Scientist: The target is the flagellar protein FlgN from Anaerosalibacter massiliensis: MVTFKEELMRILEKQLDLLINLDRVVVEKTELIIDNDVDRLNEMITKEERLIDKIASLELEREHLLDSWGITKEMPLSTIISEMPGEKKDIEILREKLCNILISIDEKNKTNNFLIKDSLEWIEFNLNLMTNATTPYIYGNENKKTSSKNNFFDRQV

The starting nanobody, numbered sequentially along its chain, is: QVQLQESGGGLVQAGGSLRLSCAASGSTSGITLMGWYRQAPGKQRELLASIFKSGVTSYADSVKDRFTISRDNAKNTVYLQINSLKPEDTAVYYCNSGAADEGDELHPYWGQGTQVTVSS

Computed backbone of the complex, before any changes:
């Protein structure tokens, strides 16, 4: 019989693995933005989106697990852990690892957003020199999409 | 084993209030968590509120301003106060409990439900 703690840890461990991969993807994006390598940047954005979708699917699994045990999805993970019976050290370590990787991703994502903004300003400047300026629509969509999905990275982990 | 019995449902006019009760019996010493769900016709069951033995509560965003969960540990009873009722609150309301066994394993238990009907 699989316990609530065992199932919760299984889901969180899978999320951690995907978040570690996402952290690496975000680092690779930074290099591609600096190198202005649009083709490889687009490939990396696609990889990032697939990882985010997998993480979102696991978050839905976690929500369904919590729901089956009468825990609302709004309950912070730290509160869930403190209310558990039995030994808690292993799941607390996992929570800390999740918090640390989320902070790391957030910091690197802010860097990437800054670098993308500089690139858009450079493109706009050059388009204005051509005397028929248009706003590049493609460049901003990832940041808006990421902002929409940042609700998954609830600060209360 | 834990047995849960809901009561307090019924017919109420929109804008009214009800207080639902869920009494636990059986091996109740291991009860750590109690909560309320509802299921409207043709819809999936929805978690509304939960309360730990410690008194820590959580609410679904859809109901947090209108519903209040409380518990009386001496009576092994959890209550759901439902205010400002709307026709869309019409559903069967279920009590759920998480209870730890002697091995500290949590097990879920369900009541049979109580009907709440809100007339417009």
């Amino acid at each position: 019989m699989v316990t609530f703690k065992e199932e919760l840890m299984r889901i969180l461990e899978k999320q951690l693995d995907l978040l570690i991969n996402l952290d690496r993807v975000v680092v690779e994006k930074t290099e591609l933005i600096i190198d202005n390598d649009v083709d490889r940047l687009n490939e990396m954005i696609t990889k990032e989106e697939r990882l985010i979708d997998k993480i979102a699917s696991l978050e839905l699994e976690r929500e369904h697990l919590l729901d089956s045990w009468g825990i609302t999805k709004e309950m912070p993970l730290s509160t869930i852990i403190s209310e558990m019976p039995g030994e808690k050290k292993d799941i607390e370590i996992l929570r800390e690892k999740l918090c640390n990787i989320l902070i790391s991703i957030d910091e690197k994502n802010k860097t990437n957003n800054f670098l993308i903004k500089d690139s858009l300003e450079w493109i706009e400047f050059n388009l204005n020199l051509m005397t028929n300026a248009t706003t590049p629509y493609i460049y901003g969509n990832e940041n808006k999409k990421t902002s929409s999905k940042n609700n998954f990275f609830d600060r209360q982990v | 084993q834990v047995q849960l019995q809901e009561s307090g449902g019924g017919l109420v006019q929109a804008g009214g209030s009800l207080r639902l009760s869920c009494a636990a019996s059986g091996s109740t010493s291991g009860i750590t968590l109690m909560g309320w769900y509802r299921q409207a016709p043709g819809k999936q069951r929805e978690l509304l509120a939960s309360i730990f033995k410690s008194g820590v509560t959580s609410y679904a965003d859809s109901v947090k301003d209108r519903f209040t969960i409380s518990r009386d540990n001496a009576k092994n009873t959890v209550y759901l106060q439902i205010n400002s009722l709307k026709p869309e609150d019409t559903a069967v309301y279920y009590c759920n409990s998480g209870a730890a066994d002697e091995g500290d394993e949590l097990h879920p238990y369900w009541g049979q439900g109580t009907q709440v009907t809100v007339s417009s």

Colleague: All structures and binding outcomes here are computed, and none has been measured.

Scientist: Is T57->K, in CDR2, predicted to gain affinity over the starting design?

Colleague: Yes, predicted affinity improves, making this candidate the incumbent. Threonine and lysine both only graze target M75, so the contacts don't explain the gain.

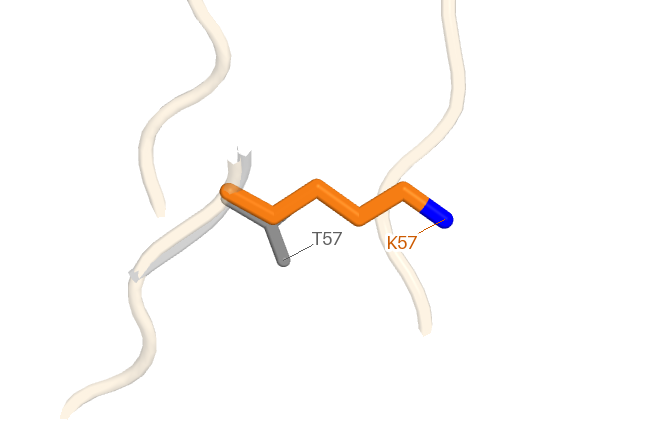
T57->K has no target residue near enough to draw; close-ups show old side chains in gray, new ones in orange and target residues in blue. In every panel, a dashed line is a polar contact in that particular model; only those that persist from model to model count as bonds in the text.

Scientist: Does G98->L, in CDR3, raise, lower or preserve binding?

Colleague: It raises predicted binding and is kept. Glycine makes no lasting contact, whereas leucine rests against target W69 and I71, probably covering exposed hydrophobic surface. Binder S50 and N96 gain hydrogen bonds to the target backbone and F52 reaches target T79, although binder L33 and Y37 lose touch with target G70.

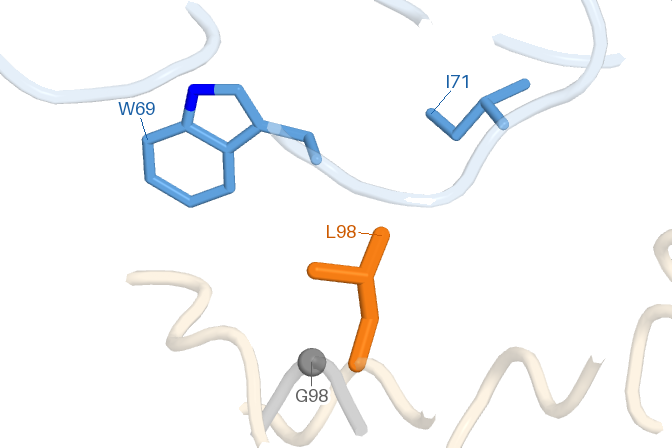
G98->L is shown with target W69 and I71.

Scientist: In which direction does T32->V/P108->A push binding?

Colleague: Predicted binding stays about level, so the incumbent remains. In CDR1, valine skims target E83 just as threonine does. In CDR3, alanine gives up most of proline's contact with target W69. Binder L33 also loses target I71, but new contacts with target E74 and F4 may compensate.

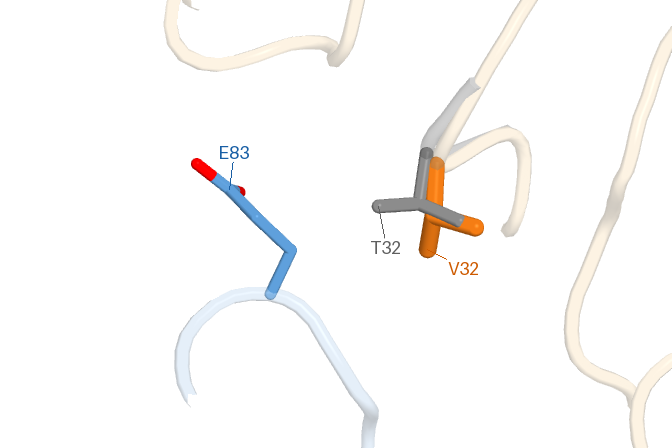
T32->V is shown with target E83.

Scientist: How does L33->R, in CDR1, fare against the incumbent?

Colleague: Far worse in the prediction. Arginine trades leucine's packing against target I71 for hydrogen bonds to the backbone of target W69 and G70. Meanwhile, CDR2 loses its packing on target T79 and its bond to target T72. The long, charged side chain may be nudging that loop out of place.

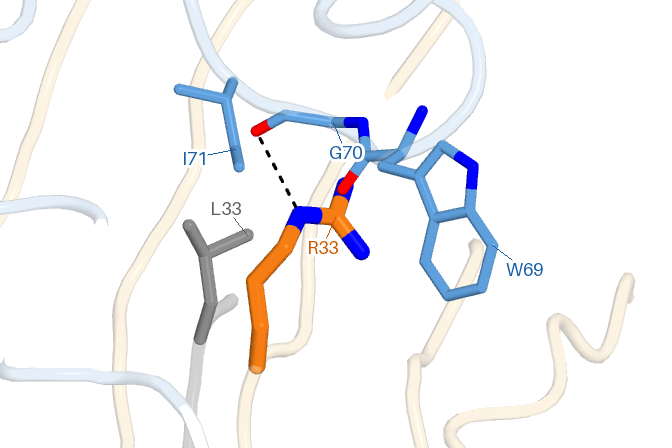
L33->R is shown with target W69, G70 and I71.

Scientist: In what direction, if any, would S58->D/N96->D move binding?

Colleague: Downward, as modelled. In CDR2, aspartate keeps serine's hydrogen bond to target T72 but brings negative charge near target E74. At the base of CDR3, D96 loses asparagine's bond to the backbone of target G70, perhaps because aspartate cannot donate a hydrogen to a carbonyl. Either edit could be responsible.

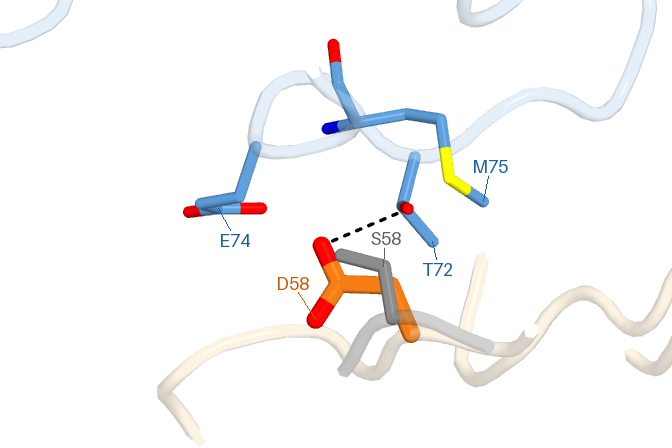
S58->D is shown with target T72, E74 and M75.

Scientist: Is S50->V/F52->M/L106->N expected to improve affinity?

Colleague: No, predicted affinity falls sharply, and no reliable bound arrangement emerges. In the incumbent's CDR2, S50 hydrogen-bonds to the backbone of target G70 and T72, while F52 lies against target M75, T79 and E83. In CDR3, L106 meets target P85. The candidate removes a hydroxyl, an aromatic ring and a hydrophobic side chain together, so the blame can't be divided.

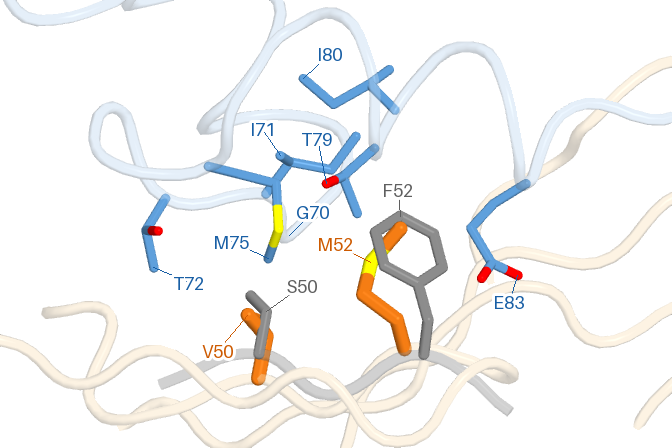
F52->M and S50->V are shown with target G70, I71, T72, M75, T79, I80 and E83.

Scientist: Does A100->Y, in CDR3, strengthen, weaken or preserve binding?

Colleague: It weakens predicted binding. Tyrosine touches target P85, as alanine already does. Binder Y37 and L106 gain contacts, but N96, D104 and E105 lose theirs with target G70, G86 and T3, respectively. The bulky ring may shift CDR3 without finding a new partner.

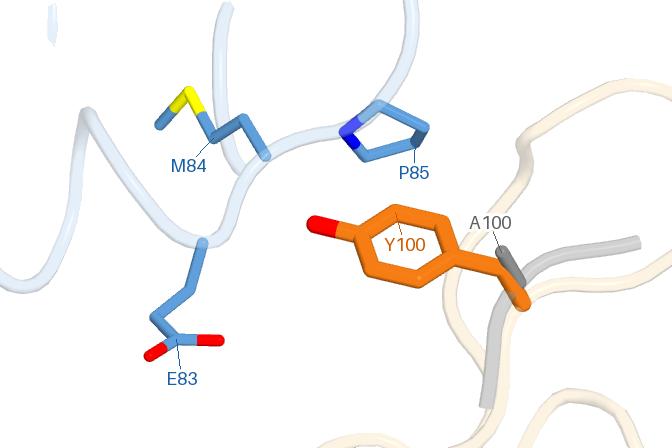
A100->Y is shown with target E83, M84 and P85.

Scientist: Which way does T32->V/S50->D push binding?

Colleague: Upward in the prediction, and both edits carry forward. V32 still only brushes target E83. D50 gives up serine's bond to target G70 but grips target T72, hydrogen-bonding to both backbone and side chain, while binder W110 picks up target G70. Aspartate's short reach and paired acceptor oxygens plausibly suit this spot, though no candidate tests it alone.

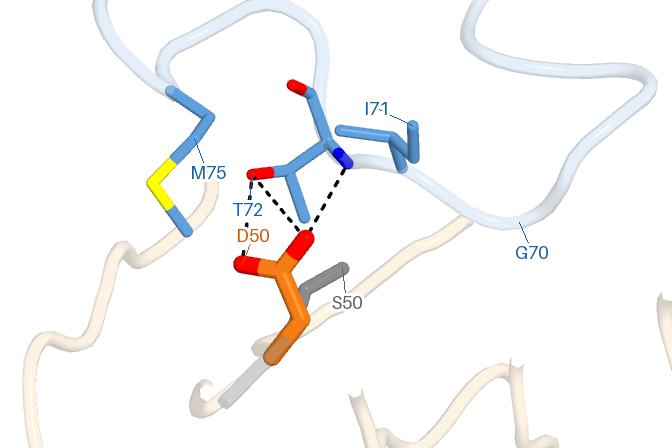
S50->D is shown with target G70, I71, T72 and M75.

Scientist: How does S54->R, in CDR2, compare with the incumbent?

Colleague: It is predicted to fare worse. Serine's hydrogen bond to target E83 gives way to packing and a salt bridge with the same residue. Opposite charges don't guarantee a gain: restraining a flexible arginine and stripping away its water may cost more than the pairing returns.

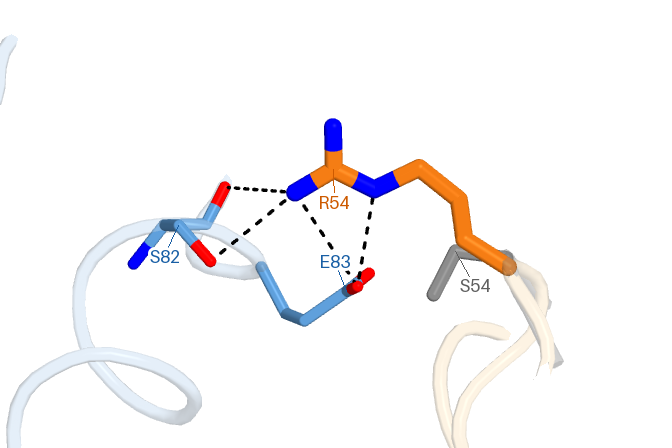
S54->R is shown with target S82 and E83.

Scientist: Where, if anywhere, would Y59->R/A100->F move binding?

Colleague: Steeply downward in the prediction, with no dependable placement on the target. The incumbent's Y59, in CDR2, hardly reaches target E74, and A100 sits against target P85. A ring at 100 may again be too bulky, but the arginine could also contribute.

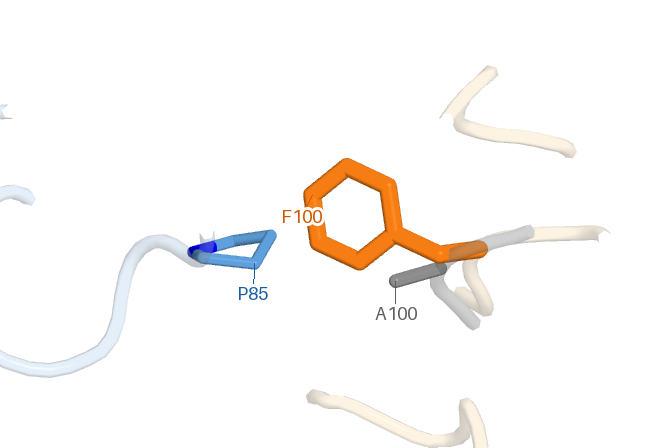
A100->F is shown with target P85, with the candidate overlaid on the incumbent.

Scientist: Is V32->P/L33->G a predicted gain in affinity?

Colleague: No, it is a large predicted loss, and the binding position becomes uncertain. Glycine removes the side chain that meets target I71. V32 has little contact to lose, but proline beside glycine could reshape CDR1.

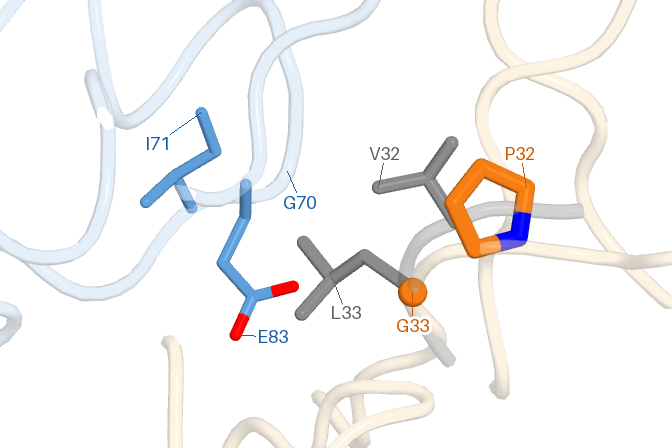
V32->P and L33->G are shown with target G70, I71 and E83, with the candidate overlaid on the incumbent.

Scientist: Does L33->N/K53->R/S54->N raise, lower or preserve binding?

Colleague: It raises predicted binding, and all three edits join the incumbent. N33 exchanges packing on target I71 for a hydrogen bond to the backbone of target G70, with much less bulk than arginine. In CDR2, R53 forms a salt bridge with target E83, where lysine has no stable partner. N54 replaces serine's bond to that glutamate with packing and a bond from its own backbone.

Binder D50 and F52 now cover target I71, and F52 also reaches target I80, while binder N96, E105 and W110 lose contacts. The edits may complement one another, but none can take individual credit.

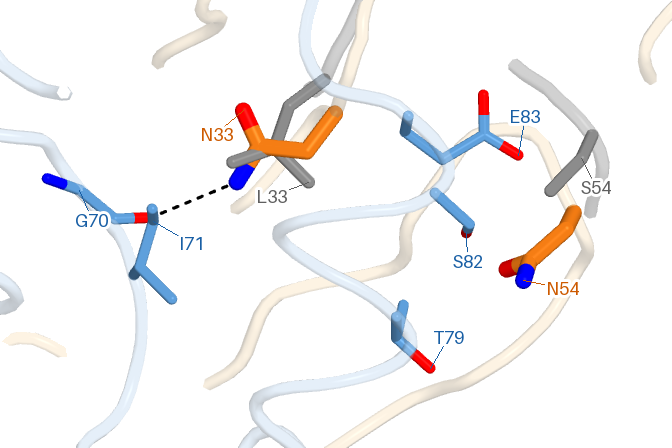
S54->N and L33->N are shown with target G70, I71, T79, S82 and E83.

Scientist: In which direction does D50->E, in CDR2, push binding?

Colleague: Sharply downward in the prediction, leaving no trustworthy complex. Aspartate nestles against target I71 and T72 and hydrogen-bonds to the latter. Glutamate has the same charge and one more methylene, which suggests that length is critical here.

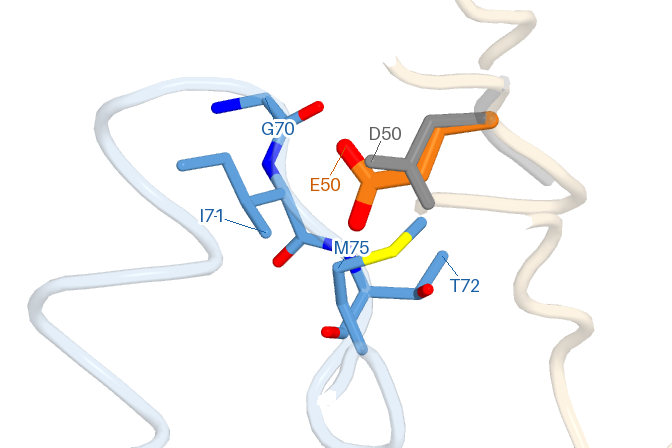
D50->E is shown with target G70, I71, T72 and M75, with the candidate overlaid on the incumbent.

Scientist: How does N33->A/L98->Y/L106->M fare?

Colleague: Far worse, as computed, and the nanobody docks differently. In CDR1, A33 touches target K97 in place of asparagine's bond to target G70. In CDR3, Y98 leaves target W69 and I71 for E13, L16 and L94, while M106 leaves target F4 and P85 for E13. Changing these anchors together probably undermines the original fit.

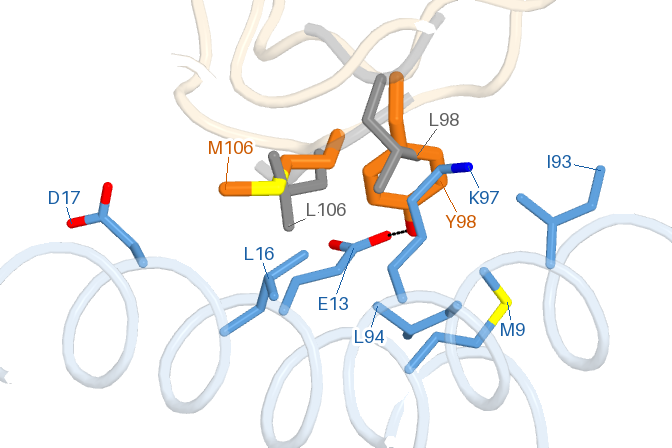
L98->Y and L106->M are shown with target M9, E13, L16, D17, I93, L94 and K97, with the incumbent overlaid on the candidate.

Scientist: In what direction, if any, would F52->M/K57->L/Y59->D, all in CDR2, move binding?

Colleague: Downward, according to the prediction. Methionine keeps phenylalanine's partners, target I71, M75, T79, I80 and E83, while positions 57 and 59 remain peripheral. The contacts leave the decline unexplained, though a flexible chain may fill the site less well than a ring, and the added negative charge may not suit target E74.

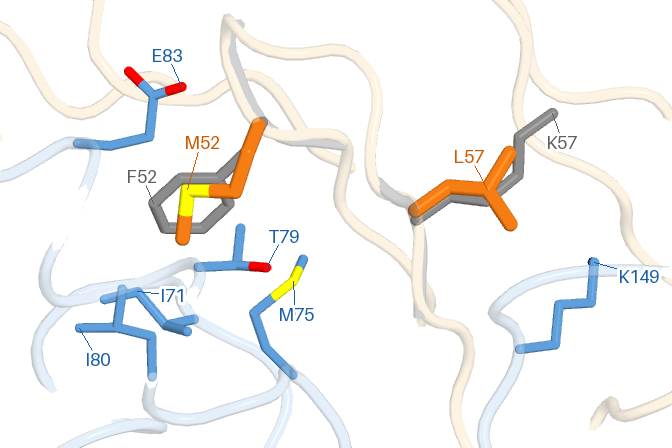
F52->M and K57->L are shown with target I71, M75, T79, I80, E83 and K149, with the incumbent overlaid on the candidate.

Scientist: Is L106->I, in CDR3, expected to increase affinity?

Colleague: No, predicted affinity drops greatly, and no convincing binding mode remains. Leucine contacts target F4 and P85. Isoleucine is the same size but branches nearer the backbone, which may spoil that fit or the loop's shape.

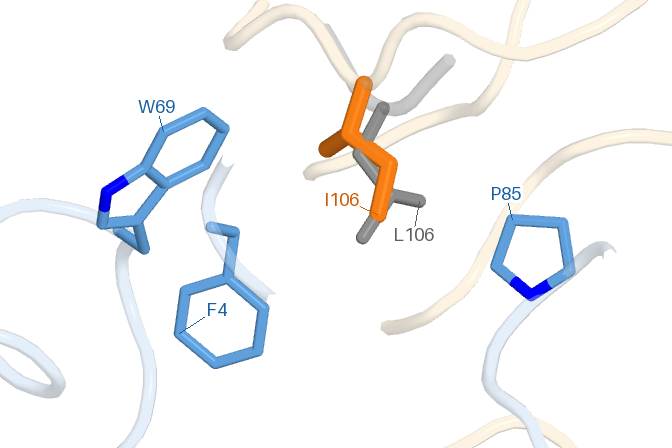
L106->I is shown with target F4, W69 and P85, with the candidate overlaid on the incumbent.

Scientist: Which design comes out best overall?

Colleague: The one carrying T32->V/L33->N/S50->D/K53->R/S54->N/T57->K/G98->L. It is predicted to bind far better than the start, with a confidently modelled interface: QVQLQESGGGLVQAGGSLRLSCAASGSTSGIVNMGWYRQAPGKQRELLADIFRNGVKSYADSVKDRFTISRDNAKNTVYLQINSLKPEDTAVYYCNSLAADEGDELHPYWGQGTQVTVSS

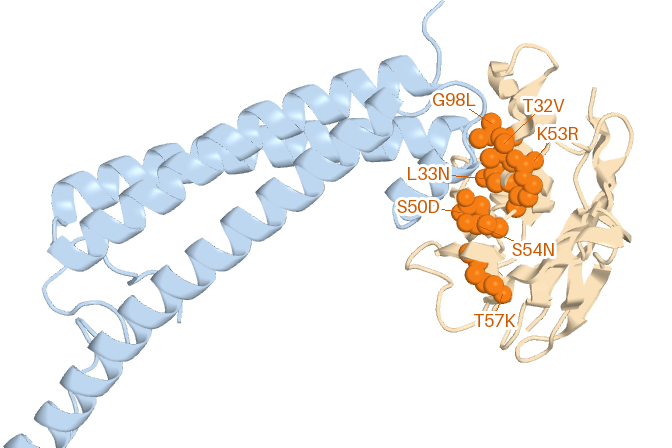
The whole final complex shows the target in pale blue, the binder in pale orange and side chains that differ from the start as orange spheres.

Scientist: What does this target want from a binder?

Colleague: The predictions favor a close fit around the target's W69 to T72 stretch, with hydrophobic cover for its side chains and short polar groups along its backbone. Binder L98 and framework L47 provide the cover, while N33, D50 and S58 supply hydrogen bonds. Framework R45 adds a salt bridge to target D67.

Alongside, they favor aromatic F52 against target I71, M75, T79 and I80, supported by binder V56, with R53 and N54 engaging target E83. Near target P85, they favor a small residue at binder position 100 and leucine at 106, which also reaches target F4.

They disfavor arginine at binder positions 33 and 54, rings at 100 and, less certainly, more negative charge near target E74. Even conservative swaps, such as glutamate at binder position 50 or isoleucine at 106, are predicted to be very costly.